Q: The target is a PAS domain S-box protein, possibly just one domain of it: MLELAVVMNAQGVVEEWTPPAVEFFGFSAEEAVGKSLGDLIVPEALRPYHDMGFKRYVQTRQAHCVGFVVEIEALHKDGRLVPIEMKILPTEASEDLLFQAHIRRLTPES

The starting binder is a nanobody, numbered sequentially like the target: QVQLQESGGGLVQAGGSLRLSCAASGSISSDDIMGWYRQAPGKQREFVAISLDGETDYAGSVKGRFTISRDNAKNTVYLQMNSLEPEDTAVYYCNVLYGGRLYWGQGTQVTVSA

Computed backbone of the complex, before any changes:
Amino acid sequence: MLELAVVMNAQGVVEEWTPPAVEFFGFSAEEAVGKSLGDLIVPEALRPYHDMGFKRYVQTRQAHCVGFVVEIEALHKDGRLVPIEMKILPTEASEDLLFQAHIRRLTPES
Amino acid sequence: QVQLQESGGGLVQAGGSLRLSCAASGSISSDDIMGWYRQAPGKQREFVAISLDGETDYAGSVKGRFTISRDNAKNTVYLQMNSLEPEDTAVYYCNVLYGGRLYWGQGTQVTVSA
Repeated sequence: MLELAVVMNAQGVVEEWTPPAVEFFGFSAEEAVGKSLGDLIVPEALRPYHDMGFKRYVQTRQAHCVGFVVEIEALHKDGRLVPIEMKILPTEASEDLLFQAHIRRLTPES
Repeated sequence: QVQLQESGGGLVQAGGSLRLSCAASGSISSDDIMGWYRQAPGKQREFVAISLDGETDYAGSVKGRFTISRDNAKNTVYLQMNSLEPEDTAVYYCNVLYGGRLYWGQGTQVTVSA
């Protein structure tokens, strides 16, 4: 049930990597900040979907009500796949355009 | 829930062309990413092409030879494959990102003979 958030810029490069993200994915802030979020936690086969979807979202900015949402099996640093929902929304925090990726673990339906 | 059905695979000589089709059930819109992946024997499934609302991207190995297109009225995505090489031999899978989930077809075999 844990939900976490990380911050990235309009190119998808991580600018803030929180302690919950370290615990969840295994990457330290030093390993993650400055890297593309897609390169870090999205499996290579799915990166085109993540990157194209995010780019479209940034360009249109018409998603003021919904955001960019995807369900994927994300990569842990140790190579494990973790099913997540990722929801990306813009922030209003600064003169630079920044985005929050809200991530929660998905559980199997029983 | 989305179901996908590929067609258009077959045997072709090197240098030839094939056009793959993939029909999707449900109401797929231009905002849903559709694409093609392939898997050759003994290899991992690899990215070929994707399309979102007129934007496209391709794997480097197929750029300039393959063209992805869509007919949203028919919920269908196409892959035009030209200048085929034996290395293009694989099972080709279509997919769609719908409602945040990725759905896959059963695959269609493409075999390129020397």

A: All structures and binding changes here are computed predictions, not experimental observations.

Q: Does N95K+R101Q strengthen the nanobody's binding?

A: No, predicted binding gets much weaker. In the starting CDR3 loop, Asn95 hydrogen-bonds to target Tyr49 and Arg101 forms a salt bridge with target Glu71. Lysine may crowd the tyrosine, and glutamine lacks the charge, but the variant cannot be placed reliably.

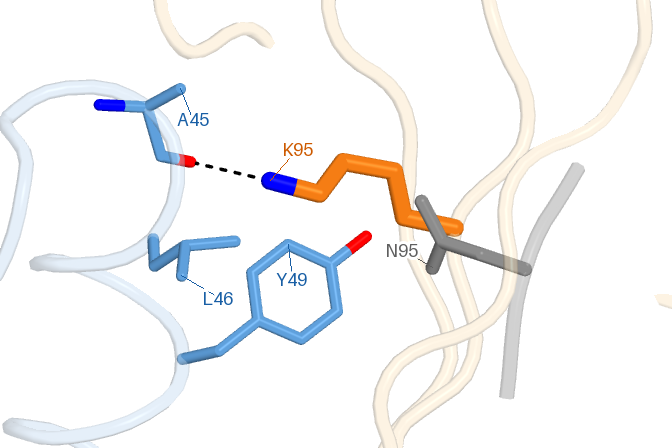
N95K near target Ala45, Leu46 and Tyr49, with the old side chain gray, the new orange and target residues blue. These views use one predicted model apiece and draw its polar contacts as dashes; the discussion ignores those that don't recur across predictions.

Q: After I33W+E55T, does binding go down?

A: Yes, it is predicted to fall, and the docking becomes uncertain. Binder Ile33 rests against target Tyr49, where tryptophan may be too bulky. Binder Glu55 only grazes the target, making it the less likely cause.

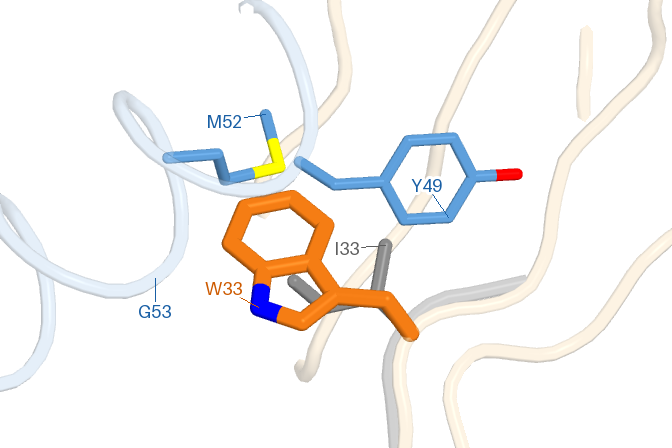
I33W overlaid on the earlier pose, with target Tyr49, Met52 and Gly53.

Q: Would I33F+L52P+L97N+G100P be a stronger or weaker candidate?

A: Much weaker, the prediction suggests, with no dependable binding geometry. Binder Ile33 and Leu97 flank target Tyr49, while Leu52 meets target Met52 and Arg56. Binder Gly100 hydrogen-bonds backbone to backbone with target Glu71, and proline has no amide hydrogen to donate. Any of these swaps could contribute.

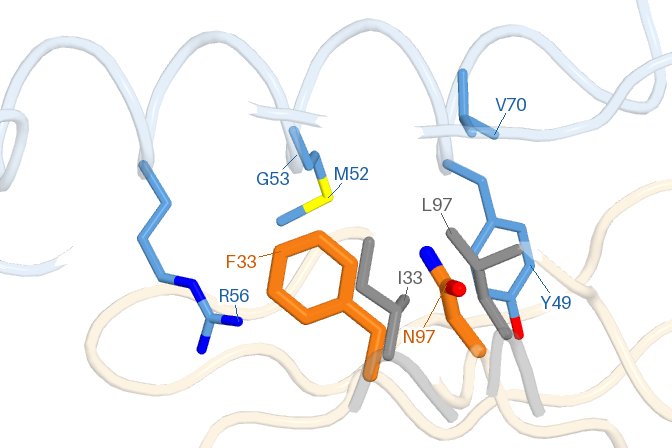
I33F and L97N among target Tyr49, Met52, Gly53, Arg56 and Val70.

Q: How would you classify binding with I50F+G100A?

A: Decreased, as modelled. Binder Ile50 fits against target Pro48, Tyr49 and Met52, where a ring may lack room. Without a trustworthy structure, that cannot be separated from alanine's effect beside target Glu71.

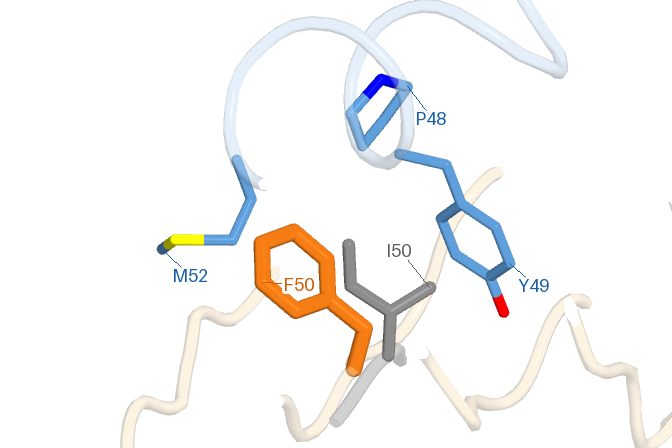
I50F beside target Pro48, Tyr49 and Met52.

Q: Is binding preserved with D32N+E55D?

A: Yes, essentially preserved in the prediction. Binder position 32 makes no lasting contact either way, and position 55 still only brushes target Met52 and Gln59. The starting sequence remains the working design.

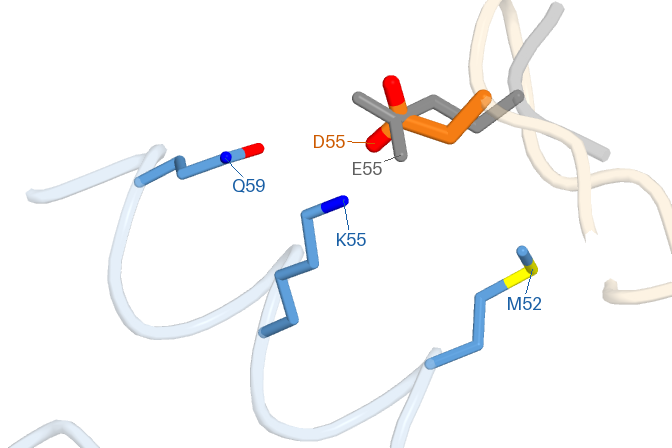
E55D near target Met52, Lys55 and Gln59.

Q: Does G35N+I50L improve or spoil binding?

A: It is expected to spoil it badly, and no clear arrangement emerges. Binder Gly35 lies just beside target Tyr49, perhaps leaving no space for a side chain. Leucine could also fit the neighboring hydrophobic surface less well than Ile50.

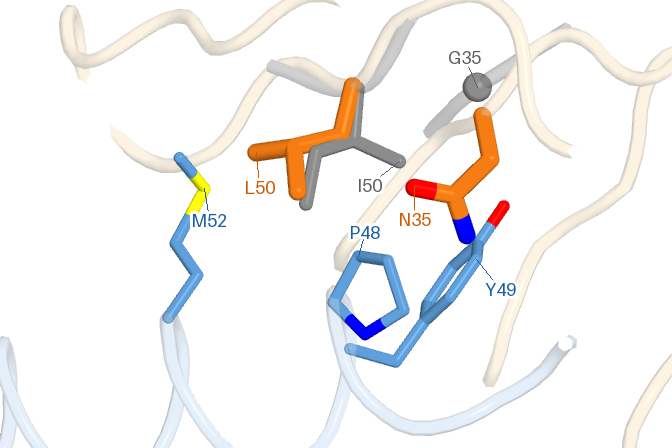
I50L and G35N overlaid on the earlier pose, with target Pro48, Tyr49 and Met52.

Q: Does G100D+L102D strengthen binding?

A: No, modelled binding is far weaker. The placement is unreliable, but one aspartate would approach the negative target Glu71, and the other replaces a leucine lying on target Leu46 and Tyr49. Both surroundings seem ill suited to an acid.

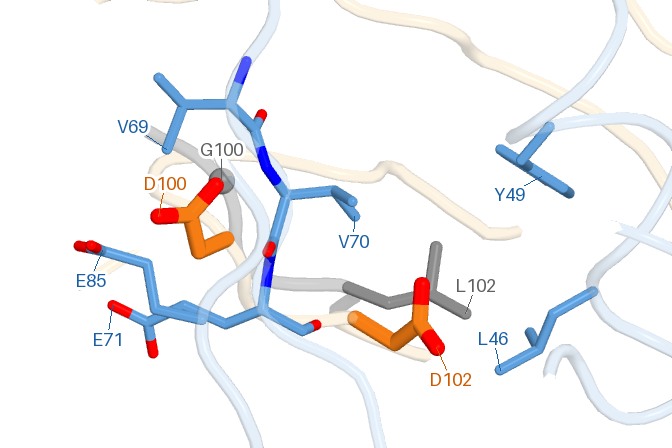
G100D and L102D overlaid on the earlier pose, with target Leu46, Tyr49, Val69, Val70, Glu71 and Glu85.

Q: With N95S+L102F, does binding drop?

A: No, predicted binding rises instead, and this becomes the working design. Binder Phe102 keeps leucine's contacts with target Leu46 and Tyr49 and also reaches Val70 and Ile72, plausibly filling that hydrophobic patch better. Binder Ser95 packs less against the tyrosine but retains hydrogen bonding and adds a backbone bond. The swaps' shares are unresolved.

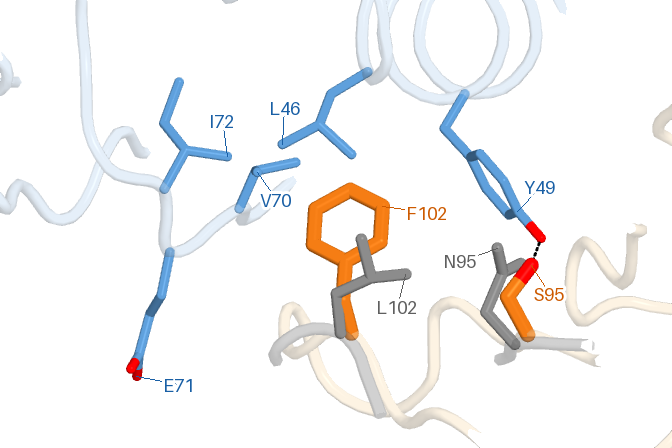
L102F and N95S with target Leu46, Tyr49, Val70, Glu71 and Ile72.

Q: Is R101H+F102L the stronger or weaker candidate?

A: Weaker, by prediction. Binder His101 hardly reaches target Glu71, losing arginine's salt bridge, while Leu102 gives up target Val70 and Ile72. Either loss could matter.

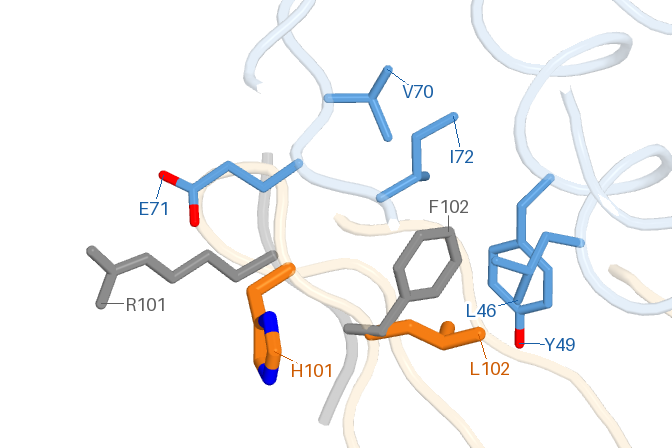
F102L and R101H with target Leu46, Tyr49, Val70, Glu71 and Ile72.

Q: Is binding increased, decreased or unchanged by E55D+G100A?

A: About unchanged, as computed, so neither swap is kept. In the working design, binder Glu55 pairs with target Lys55; aspartate pairs with Arg56 instead. Binder Ala100 retains the backbone bond to target Glu71 and adds contact with Val69 and Val70, so a methyl group apparently fits.

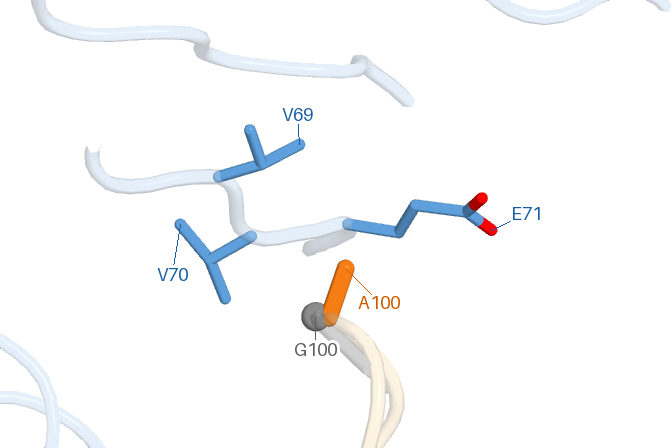
G100A beside target Val69, Val70 and Glu71.

Q: Does binding survive L52N+E55W+D57L+R101N?

A: No, it is sharply reduced in the prediction, with no settled docking. The swaps remove the binder's charge pairing with target Lys55 and Glu71, replace the leucine against Met52 and Arg56, and put a hydrophobic residue at the interface's edge. No single cause can be picked out.

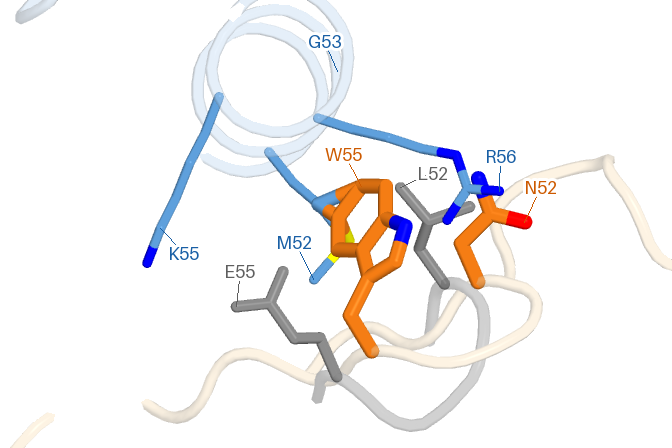
E55W and L52N near target Met52, Gly53, Lys55 and Arg56.

Q: Does I33M+E55D+S95N+R101K tend to help or harm binding?

A: It is predicted to help, and all these swaps enter the working design. Binder Met33 extends beyond target Tyr49 and Met52 to Gly53, perhaps because a flexible chain follows the helix well. Binder Asn95 restores packing on Tyr49 while keeping the hydrogen bonds, and Leu97 gains contact with target Val70. Binder Asp55 and Lys101 lie against target Met52 and Glu71 respectively, without the earlier salt bridges, which therefore seem dispensable here.

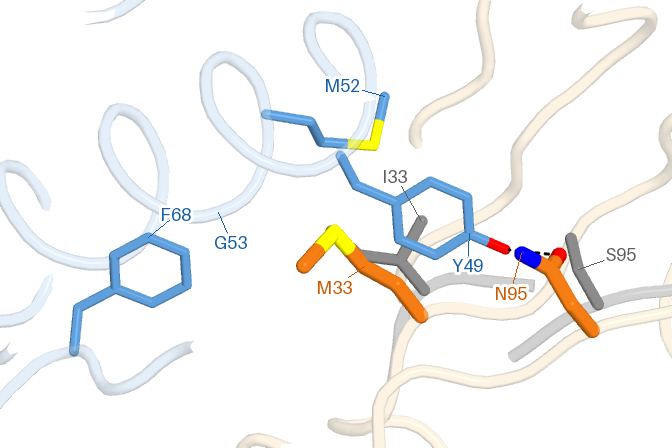
I33M and S95N with target Tyr49, Met52, Gly53 and Phe68.

Q: Does M33E+D53E make binding stronger?

A: No, it is computed to weaken. Binder Glu33 keeps target Tyr49 but loses Met52 and Gly53, and brings charge to a largely nonpolar spot. That seems the likelier cause, since binder Glu53 preserves aspartate's salt bridge with target Arg56.

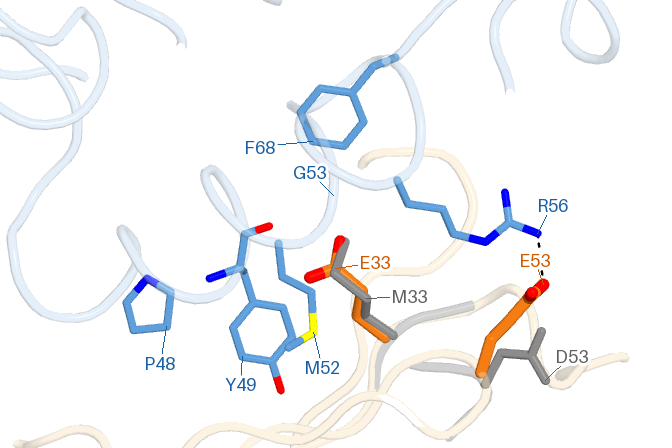
M33E and D53E with target Pro48, Tyr49, Met52, Gly53, Arg56 and Phe68.

Q: After V96Y+K101G, does binding decline?

A: Yes, steeply in the prediction, and the nanobody's position becomes doubtful. Glycine removes the binder side chain lying along target Glu71 and may loosen CDR3. Binder Val96 has little contact with target Tyr49, so any harm from the new tyrosine might come through loop shape.

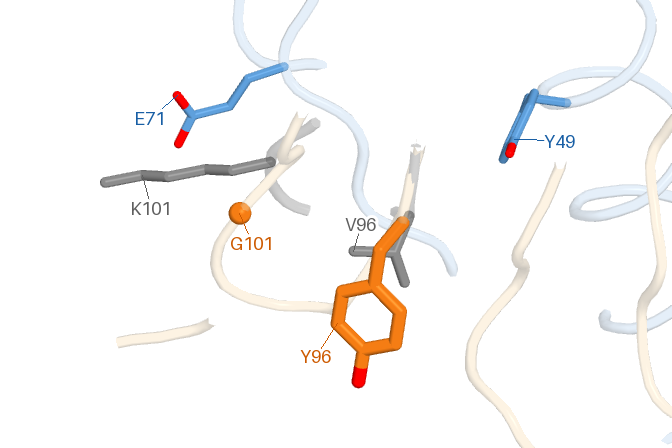
K101G and V96Y overlaid on the earlier pose, with target Tyr49 and Glu71.

Q: Would L52I+F102L bind more strongly or more weakly?

A: Far more weakly, as modelled. Binder Ile52 meets target Met52 and Arg56 just as leucine does, whereas Leu102 loses target Val70 and Ile72. The contacts point toward the missing ring, though isoleucine may contribute.

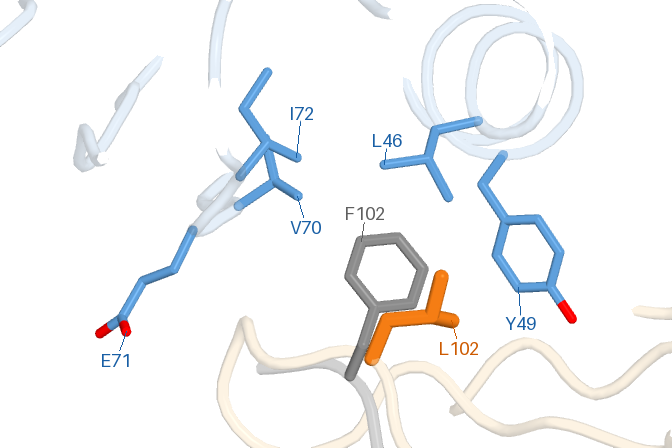
F102L with target Leu46, Tyr49, Val70, Glu71 and Ile72.

Q: How would you classify the effect of L52Y+D53T?

A: Predicted binding is decreased. Binder Tyr52 finds no partners beyond leucine's, target Met52 and Arg56. Binder Thr53, short and neutral, loses the salt bridge and most contact with Arg56, apparently without compensation.

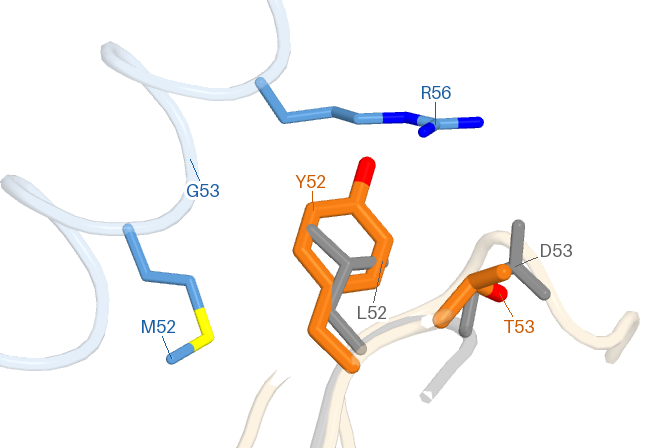
L52Y and D53T near target Met52, Gly53 and Arg56.

Q: Is binding preserved with L52G+G100A?

A: Preserved and improved, the prediction says, making this the working design. Binder Ala100 adds packing on target Val69 and Val70, and Leu97 reaches target Phe68. Binder Gly52 gives up most contact with target Met52 and Arg56. The arginine loses its salt bridge to binder Asp53 but gains a backbone hydrogen bond with binder Asp31. Since alanine brought no clear gain alongside E55D, glycine may be letting the loops settle differently, though neither swap is isolated.

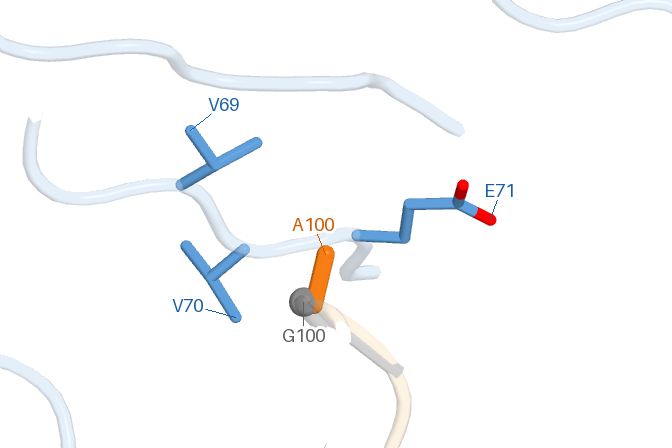
G100A against target Val69, Val70 and Glu71.

Q: Does D57S+A100E improve or spoil binding?

A: It is expected to spoil it severely. Binder Glu100 keeps the backbone bond but loses target Val70 and puts negative charge near target Glu71 and Glu85. Repulsion is the likely explanation, as binder position 57 merely skims target Met52 either way.

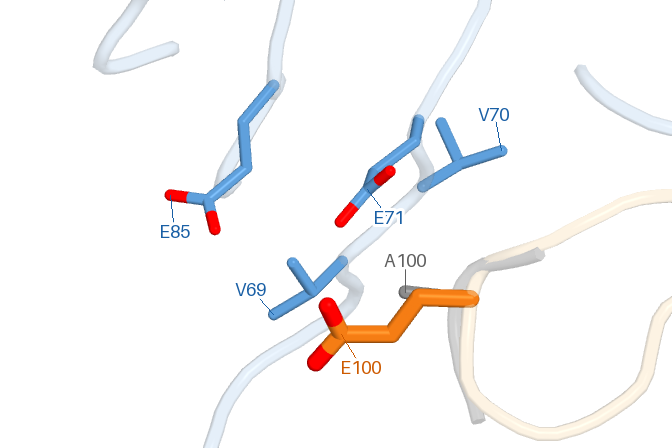
A100E with target Val69, Val70, Glu71 and Glu85.

Q: Does G52I+F102L strengthen binding?

A: No, predicted binding is much weaker. Binder Leu102 holds only target Tyr49, losing Leu46, Val70 and Ile72. Binder Ile52 packs against target Met52 and Arg56, and Asp53 regains its salt bridge, but Asp31's backbone bond and Ile50's contact with target Pro48 disappear. Restoring those CDR2 contacts seems not to offset the losses.

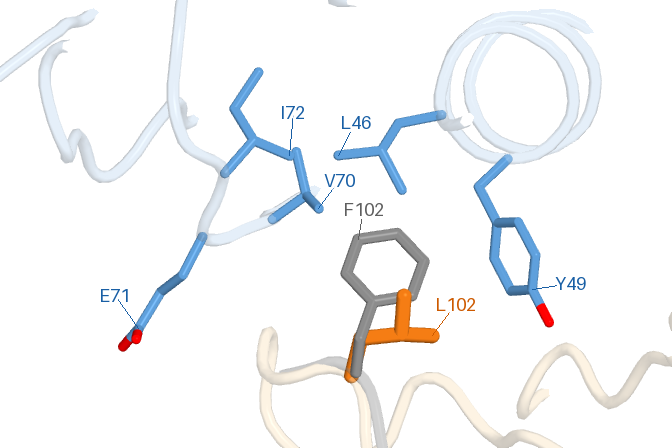
F102L beside target Leu46, Tyr49, Val70, Glu71 and Ile72.

Q: Which design is best overall?

A: The one carrying I33M+L52G+E55D+G100A+R101K+L102F. It is predicted to bind far better than the start, with moderate confidence in its interface: QVQLQESGGGLVQAGGSLRLSCAASGSISSDDMMGWYRQAPGKQREFVAISGDGDTDYAGSVKGRFTISRDNAKNTVYLQMNSLEPEDTAVYYCNVLYGAKFYWGQGTQVTVSA

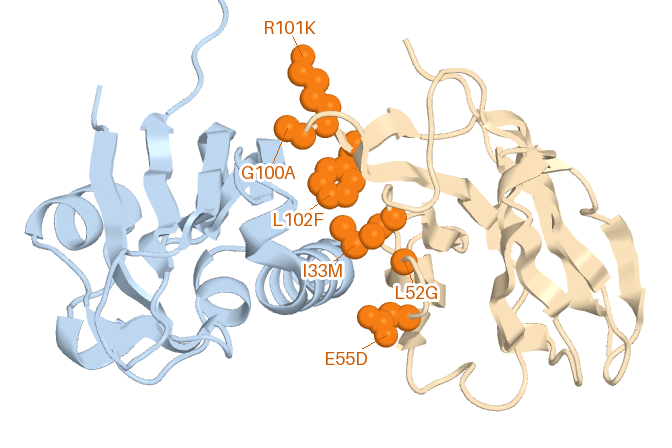
The final complex, with the target pale blue, the binder pale orange and side chains differing from the start as orange spheres.

Q: What does this target want from a binder?

A: The predictions favor enclosing target Tyr49 with binder Met33, Tyr37, Ile50, Leu97 and Phe102, with hydrogen bonds from Asn95 and the Gly35 backbone. Serine also appears acceptable at 95. The binder's framework contributes Tyr37 against target Ala45 and Phe47 against Pro48.

They favor an aromatic ring at binder position 102, spanning target Leu46, Val70 and Ile72; every return to leucine fares worse, though always alongside another swap. Binder position 100 suits a small, uncharged residue that keeps the backbone bond to target Glu71, with lysine or arginine at 101. Glycine at binder position 52 works together with Ala100, and individual salt bridges seem less important than close nonpolar fit.

The predictions argue against acids at binder positions 33, 100 and 102, and more tentatively against rings at 33 and 50, added bulk at 35, and proline in the contacting loops.